# Mutating a minibinder against ComFB

The starting design is a 90-residue helical minibinder that sits with its third and fourth helices against a largely helical surface of competence protein ComFB from Anaerovibrio. Nothing here has been measured: all structures and all effects on binding are computed.

Target sequence: MVDIMAGKLTSDMLKDLTVTNVMEMVVDEQFPIVMQKFPGACCCTQCLSDIKALALNNLKPHYVSSDRGNLFERINTSDMMVKVDVLRAMTEAAEKVTRNPRHE

Starting design: MSSDDEEIAKIIERLLNLESREEFAEVKSRFIERLKNAKSEEYLERIIAILEEVQRKYEVKSRYARLMLEQIKDAMFEAYLDFEVAKVSS

In silico complex, binder last:
């Protein structure tokens, strides 16, 4: 429980805050499905990280302050257009990274 | 709403109300074929909008209907993904 009291905000109170980017959770969920459509893509850690970062940077972040378990349930019943936007961003990212991978 | 949009809405509503597993599989198979034959991304997004409207109108409480609805959504997302992949590969 956070007290709304001027001058009593501590760094420990900030540690207990839960803020989650919903878009990252959706990206993680869709990642294997999207990568199945790019069989020539490199799946090394660098390439996967580049794809994830590029996709997230081309999505409008959607931060929420809720319990992670409740958030997962909300994602499963959420607006289908969120998933559509994620699929589009990830497809574009996968194509770009596969074209110009940074690994050897 | 176009006549094609009305047909799609009726198919989705039928899928949510079917109790026969055999009839459901047949109707679902025809719906999936329509998705695979989609001519444009706009068409798929229109079907998504119709699905959300039907879902919002109907409170899906049957476990069977919920499972079937998720299969329909999975097919829709796969069709959309295939369209996006084709777009970036062209």

Binder helix 3 gathers Ile48, Leu51 and Glu52 around target Met80, while its Glu41 and Glu45 form salt bridges with target Arg88. Helix 4 runs from target Met80 past Val84 and Lys37 to Phe38 and Glu95. Each trial modifies the working design, the best one so far.

## Trial 1: Glu78 to Gly

Problem: Would the Glu78 to Gly variant be a stronger or a weaker candidate for binding ComFB?

Solution: Stronger, the prediction suggests. Glu78, in helix 4, forms a salt bridge with target Lys37, whereas glycine makes no lasting contact. Binder Glu41, Glu45 and Tyr80 also lose their polar links to target Arg88. These losses do not explain the gain, but Gly78 enters the working design.

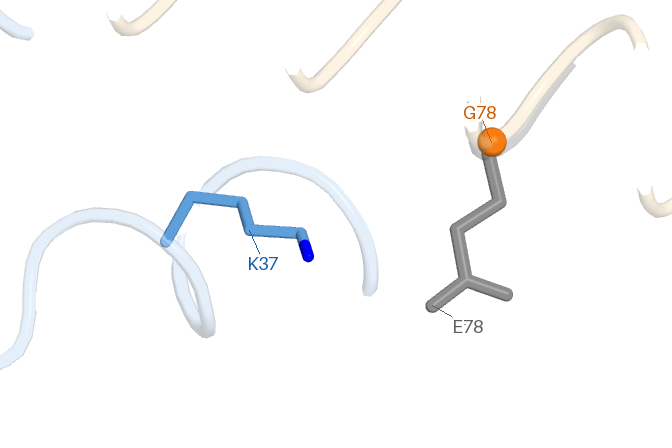
Glu78 to Gly beside target Lys37, with the old side chain gray, the new one orange and target residues blue. Dashes in these pictures mark polar contacts in a single prediction; the description keeps to bonds found in a majority of the models.

## Trial 2: Ile48 to Leu

Problem: Is Ile48 to Leu likely to be harmful to binding?

Solution: Yes, it is predicted to be harmful. From helix 3, isoleucine reaches target Met80, Met81 and Val84; leucine keeps only the methionines. The side chains are equal in size, so the position of the branch probably matters. Ile48 stays.

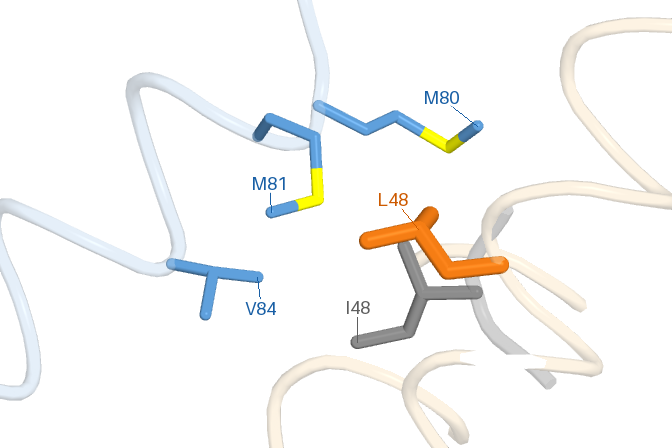
Ile48 to Leu with target Met80, Met81 and Val84.

## Trial 3: Phe77 to Tyr and Asp82 to Ser

Problem: Could Phe77 to Tyr with Asp82 to Ser cost the binder some of its grip?

Solution: Yes, the predicted grip loosens greatly, and no reliable binding mode emerges. In helix 4, Phe77 lies against target Met80, Lys83 and Leu87, and Asp82 pairs with target Lys37. A hydroxyl in a greasy patch or the missing charge could be responsible. Both mutations are dropped.

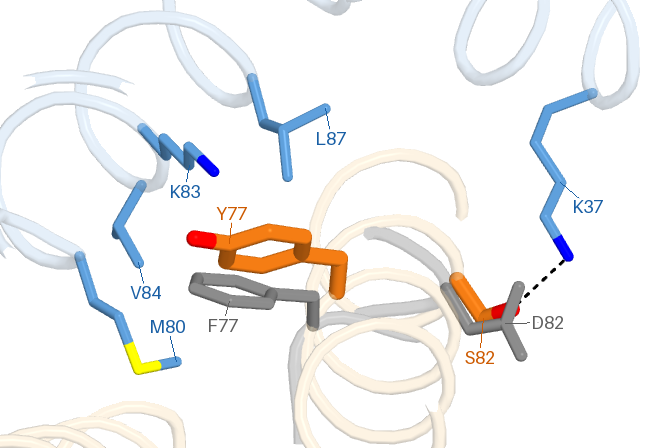
Phe77 to Tyr and Asp82 to Ser with target Lys37, Met80, Lys83, Val84 and Leu87.

## Trial 4: Val88 to Leu

Problem: Is binding preserved in the Val88 to Leu variant?

Solution: No, predicted binding is reduced. Val88, late in helix 4, rests against target Thr91, Glu92 and Glu95. Leucine keeps Glu95 but trades the others for target Phe38, and binder Val85 loses Thr91 too. The longer side chain may fit less snugly, and Val88 is retained.

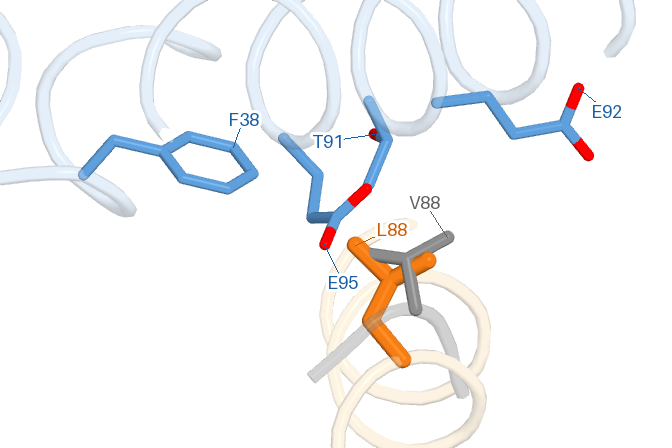
Val88 to Leu with target Phe38, Thr91, Glu92 and Glu95.

## Trial 5: Tyr80 to Gln

Problem: Would Tyr80 to Gln make a stronger or a weaker candidate?

Solution: Much weaker, by prediction. Both side chains reach from helix 4 to target Val84 and Leu87, so the contact partners alone do not explain the drop. A flexible, polar amide presumably covers these hydrophobic residues less well than a ring. Tyr80 stays.

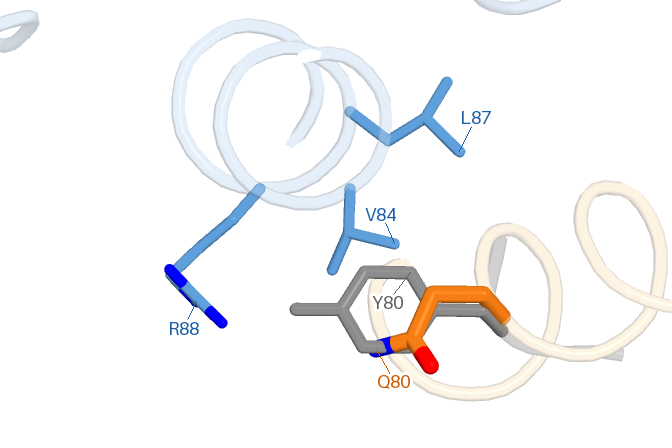
Tyr80 to Gln with target Val84, Leu87 and Arg88.

## Trial 6: Phe77 to Asp

Problem: Is Phe77 to Asp likely to harm binding?

Solution: Yes, severe harm is predicted, and the binder cannot be placed with confidence. The ring that covers target Met80, Lys83 and Leu87 gives way to a short carboxylate. Despite the nearby lysine, this site appears to need nonpolar surface. Phe77 remains.

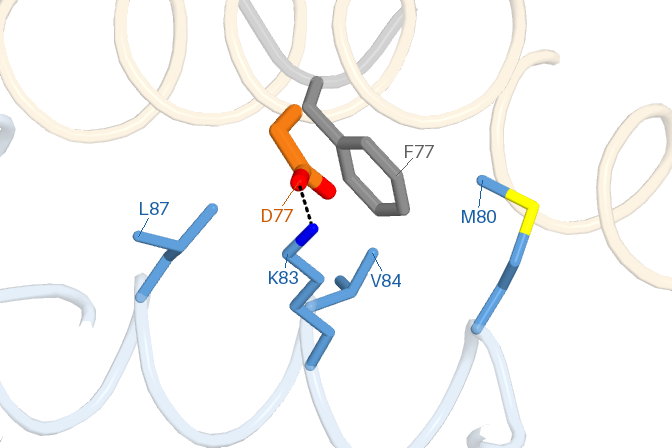
Phe77 to Asp with target Met80, Lys83, Val84 and Leu87.

## Trial 7: Val85 to Asp

Problem: Could Val85 to Asp weaken the binder's hold?

Solution: Yes, the modelled hold loosens drastically, leaving no trustworthy complex. Val85, in helix 4, nestles against target Lys37, Phe38 and Thr91. Stripping water from a charge beside the phenyl ring probably costs more than pairing with the lysine could repay. Val85 is kept.

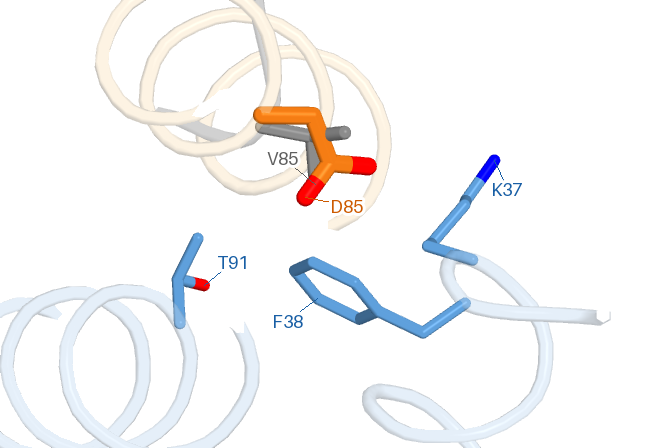
Val85 to Asp, overlaid on the earlier design's pose, with target Lys37, Phe38 and Thr91.

## Trial 8: Val88 to His

Problem: Is binding preserved with Val88 to His?

Solution: No, it is expected to fall. Histidine still meets target Glu92 and Glu95, but both it and binder Val85 lose target Thr91. As with leucine, extra bulk may ease this end of helix 4 off the surface. Valine stays.

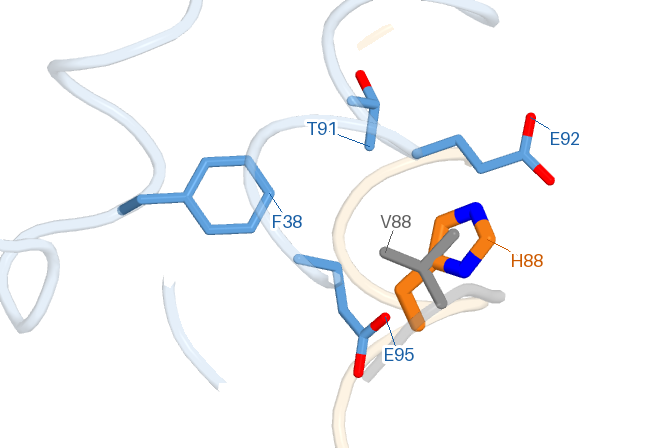
Val88 to His with target Phe38, Thr91, Glu92 and Glu95.

## Trial 9: Leu81 to Asp

Problem: Would Leu81 to Asp give a stronger or a weaker candidate?

Solution: Far weaker in the prediction, with no dependable binding mode. Leu81 projects from helix 4 against target Ile33, Val34 and Lys37. Aspartate is shorter and charged, and both traits likely suit this mostly hydrophobic pocket poorly. The mutation is discarded.

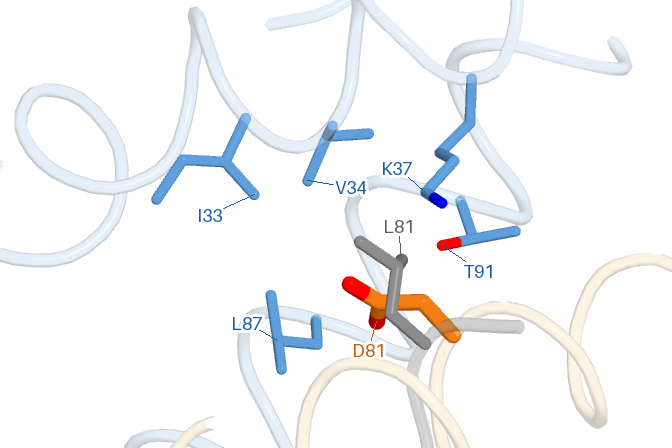
Leu81 to Asp, overlaid on the earlier design's pose, with target Ile33, Val34, Lys37, Leu87 and Thr91.

## Trial 10: Leu81 to Ala

Problem: Is Leu81 to Ala likely to be harmful?

Solution: Yes, it is predicted to be very harmful, and the binder's placement is again uncertain. Alanine brings no charge and favors helices, so the likely fault is size: a methyl cannot fill the space beside target Ile33, Val34 and Lys37. Leu81 stays.

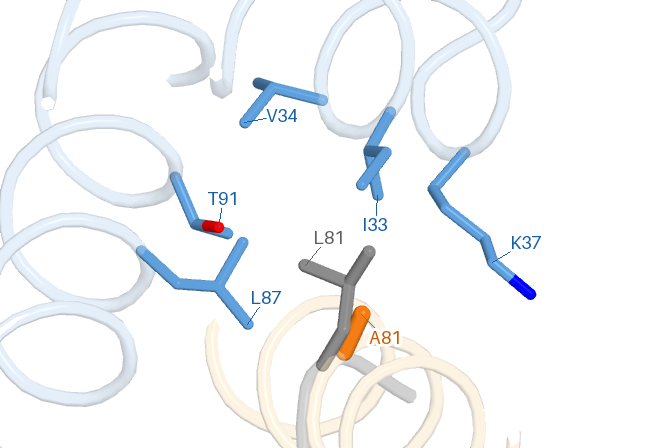
Leu81 to Ala with target Ile33, Val34, Lys37, Leu87 and Thr91.

## Trial 11: Glu84 to Leu

Problem: Could Glu84 to Leu cost the binder some grip?

Solution: No, the predicted grip tightens. Glu84, in helix 4, touches target Arg88 and Thr91 but lies near the like charge of target Glu92. Leucine meets target Leu87 and Thr91, while binder Glu45 and Tyr80 regain their links to Arg88. Trading repulsion for hydrophobic contact plausibly explains the gain. Leu84 joins the working design.

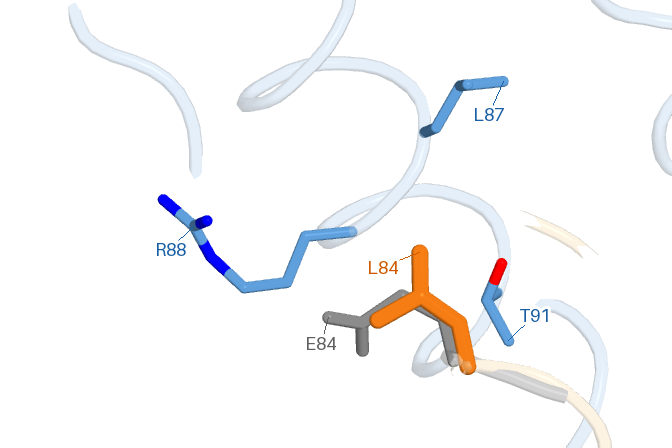
Glu84 to Leu with target Leu87, Arg88 and Thr91.

## Trial 12: Phe77 to Lys

Problem: Is binding preserved in the Phe77 to Lys variant?

Solution: No, predicted binding drops sharply. Like the ring, lysine touches target Met80 and Lys83, but it brings a positive charge close to the latter, and binder Leu51 loses Met80. With aspartate also faring badly, charge of either sign seems unwelcome here. Phe77 is retained.

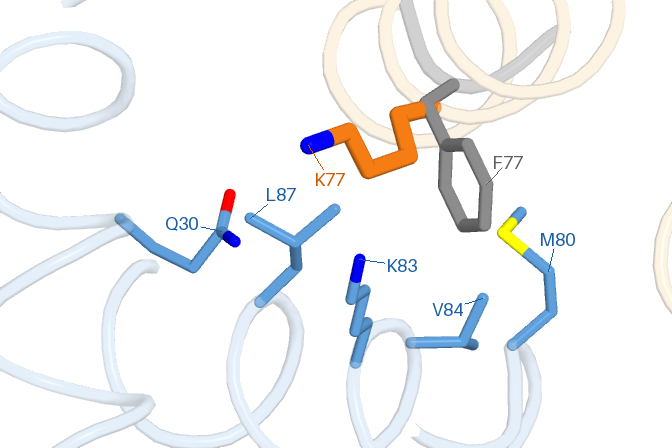
Phe77 to Lys with target Gln30, Met80, Lys83, Val84 and Leu87.

## Trial 13: Phe77 to Leu and Tyr80 to Phe

Problem: Would Phe77 to Leu with Tyr80 to Phe be stronger or weaker?

Solution: Neither; the prediction is about equivalent. Leu77 keeps target Met80 and Lys83 and adds Leu87. Phe80 keeps target Val84 but gives up Leu87 and the hydrogen bond to Arg88. Hydrophobic replacements seem tolerable here, although opposing effects could be cancelling. Neither is adopted.

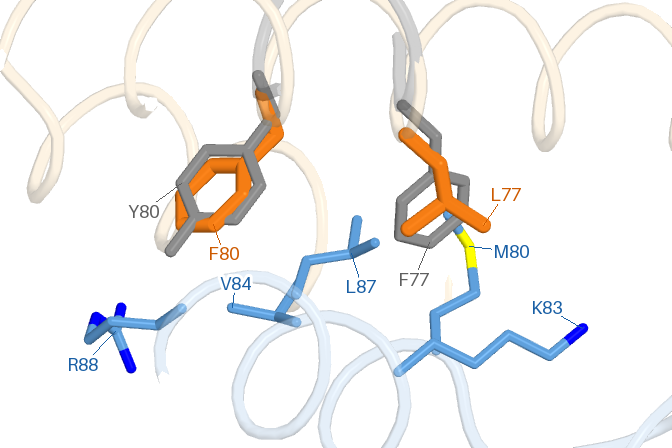
Phe77 to Leu and Tyr80 to Phe with target Met80, Lys83, Val84, Leu87 and Arg88.

## Trial 14: Gln55 to Met

Problem: Is Gln55 to Met likely to harm binding?

Solution: No, it is predicted to be neutral. Gln55, in helix 3, only grazes target Met80, and methionine finds no consistent partner. Added hydrophobicity seems to offer little at this rim position, so Gln55 stays.

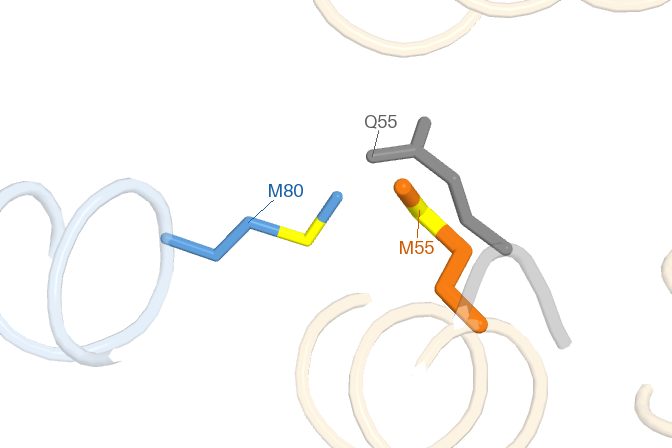
Gln55 to Met near target Met80.

## Trial 15: Ala49 to Phe and Glu70 to Arg

Problem: Could Ala49 to Phe with Glu70 to Arg loosen the binder's grip?

Solution: No, the computed grip tightens. Ala49, in helix 3, just brushes target Met81, while Phe49 and both residues at position 70 in helix 4 lack lasting target contacts. Binder Glu45 and Ile48 shift from target Val84 to Met81, and binder Met76 gains target Met80. The benefit may be indirect and cannot be assigned to either mutation. Both enter the working design.

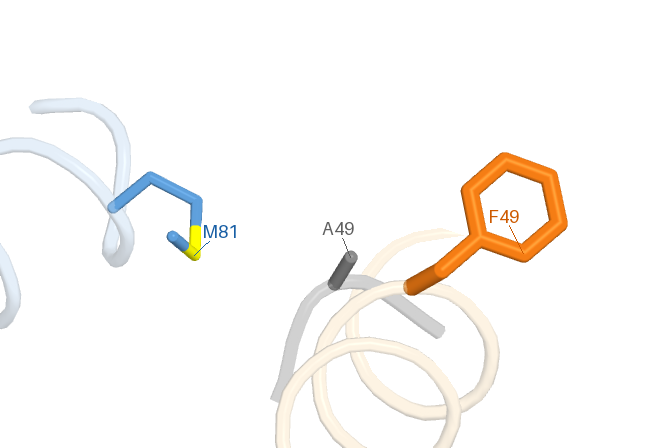
Ala49 to Phe near target Met81.

## Trial 16: Asp74 to Gln and Leu81 to Val

Problem: Is binding preserved with Asp74 to Gln and Leu81 to Val together?

Solution: No, predicted binding falls steeply, with no credible placement. Asp74, in helix 4, does not engage the target, whereas Leu81 now touches target Ile33, Val34, Lys37 and Leu87. The shorter valine is the likelier cause, though this trial cannot separate the mutations. Both are dropped.

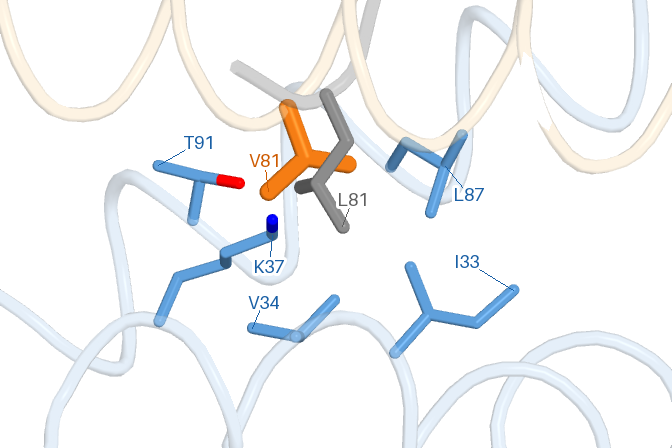
Leu81 to Val with target Ile33, Val34, Lys37, Leu87 and Thr91.

## Trial 17: Glu33 to Arg and Leu81 to Val

Problem: Would Glu33 to Arg with Leu81 to Val be a stronger or a weaker candidate?

Solution: Much weaker, the model suggests. Binder position 33, in helix 2, stays clear of the target with either residue. Val81 keeps target Lys37 and Leu87 but loses Ile33 and Val34. This fits an underfilled pocket, although the arginine may contribute. Neither mutation is kept.

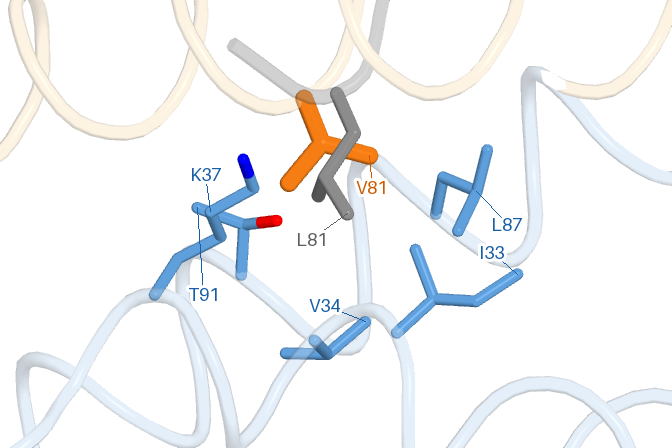
Leu81 to Val with target Ile33, Val34, Lys37, Leu87 and Thr91.

## Trial 18: Asp74 to Gln

Problem: Is Asp74 to Gln alone likely to be harmful?

Solution: No, it is expected to be neutral. Neither side chain engages the target, which points to Leu81 to Val as the source of the loss in trial 16. The working design is unchanged.

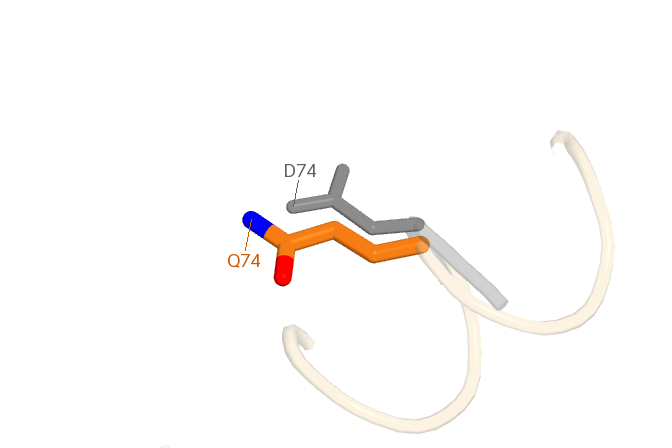
Asp74 to Gln, with no target residue close enough to draw.

## Trial 19: Phe83 to Val

Problem: Could Phe83 to Val cost the binder some grip?

Solution: Yes, the predicted grip loosens. Neither residue at this helix 4 position holds a target contact, yet binder Met76 loses target Met80 and Leu81 loses target Leu87, despite gains at target Arg88 and Thr91. The ring may support the binder's own fold. Phe83 stays.

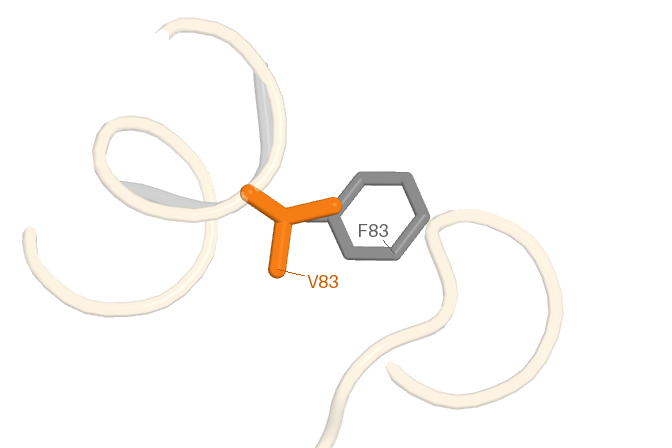
Phe83 to Val, with no target residue near enough to show.

## The resulting design

The best design comes from trial 15 and carries Ala49 to Phe, Glu70 to Arg, Glu78 to Gly and Glu84 to Leu. It is predicted to bind far better than the start, with a confidently modelled interface.

Final design: MSSDDEEIAKIIERLLNLESREEFAEVKSRFIERLKNAKSEEYLERIIFILEEVQRKYEVKSRYARLMLRQIKDAMFGAYLDFLVAKVSS

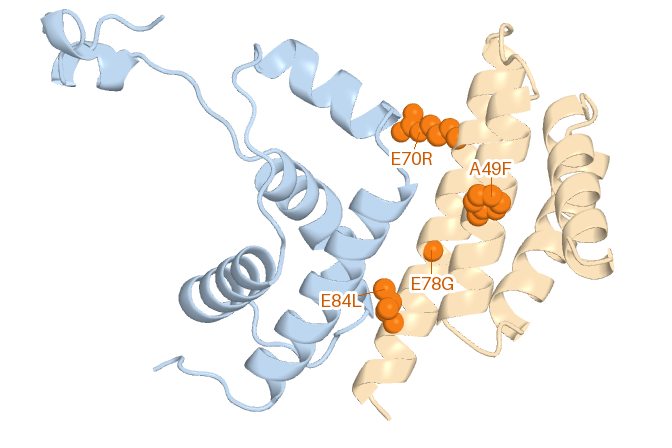
The final complex, with the target pale blue, the binder pale orange and side chains that differ from the start as orange spheres.

## What ComFB wants from a binder

The predictions favor a hydrophobic stripe along binder helix 4. Position 81 prefers leucine, long enough to reach target Ile33 and Val34. Position 77 suits a large nonpolar residue against target Met80 and Lys83, and position 80 an aromatic ring over target Val84. Leucine outperforms glutamate at position 84, beside target Leu87 and Thr91. Compact valines suit positions 85 and 88 near target Phe38, and isoleucine suits position 48 in helix 3, against target Met80 and Met81.

Salt bridges flank this stripe, from binder Glu41 and Glu45 to target Arg88 and from binder Asp82 to target Lys37, though none is tested alone. The bridge from binder Glu78 appears dispensable.

The predictions argue against charge at binder position 77, aspartate at 81 or 85, glutamine at 80, smaller side chains at 81, extra bulk at 88, and swapping the ring at 83 for valine.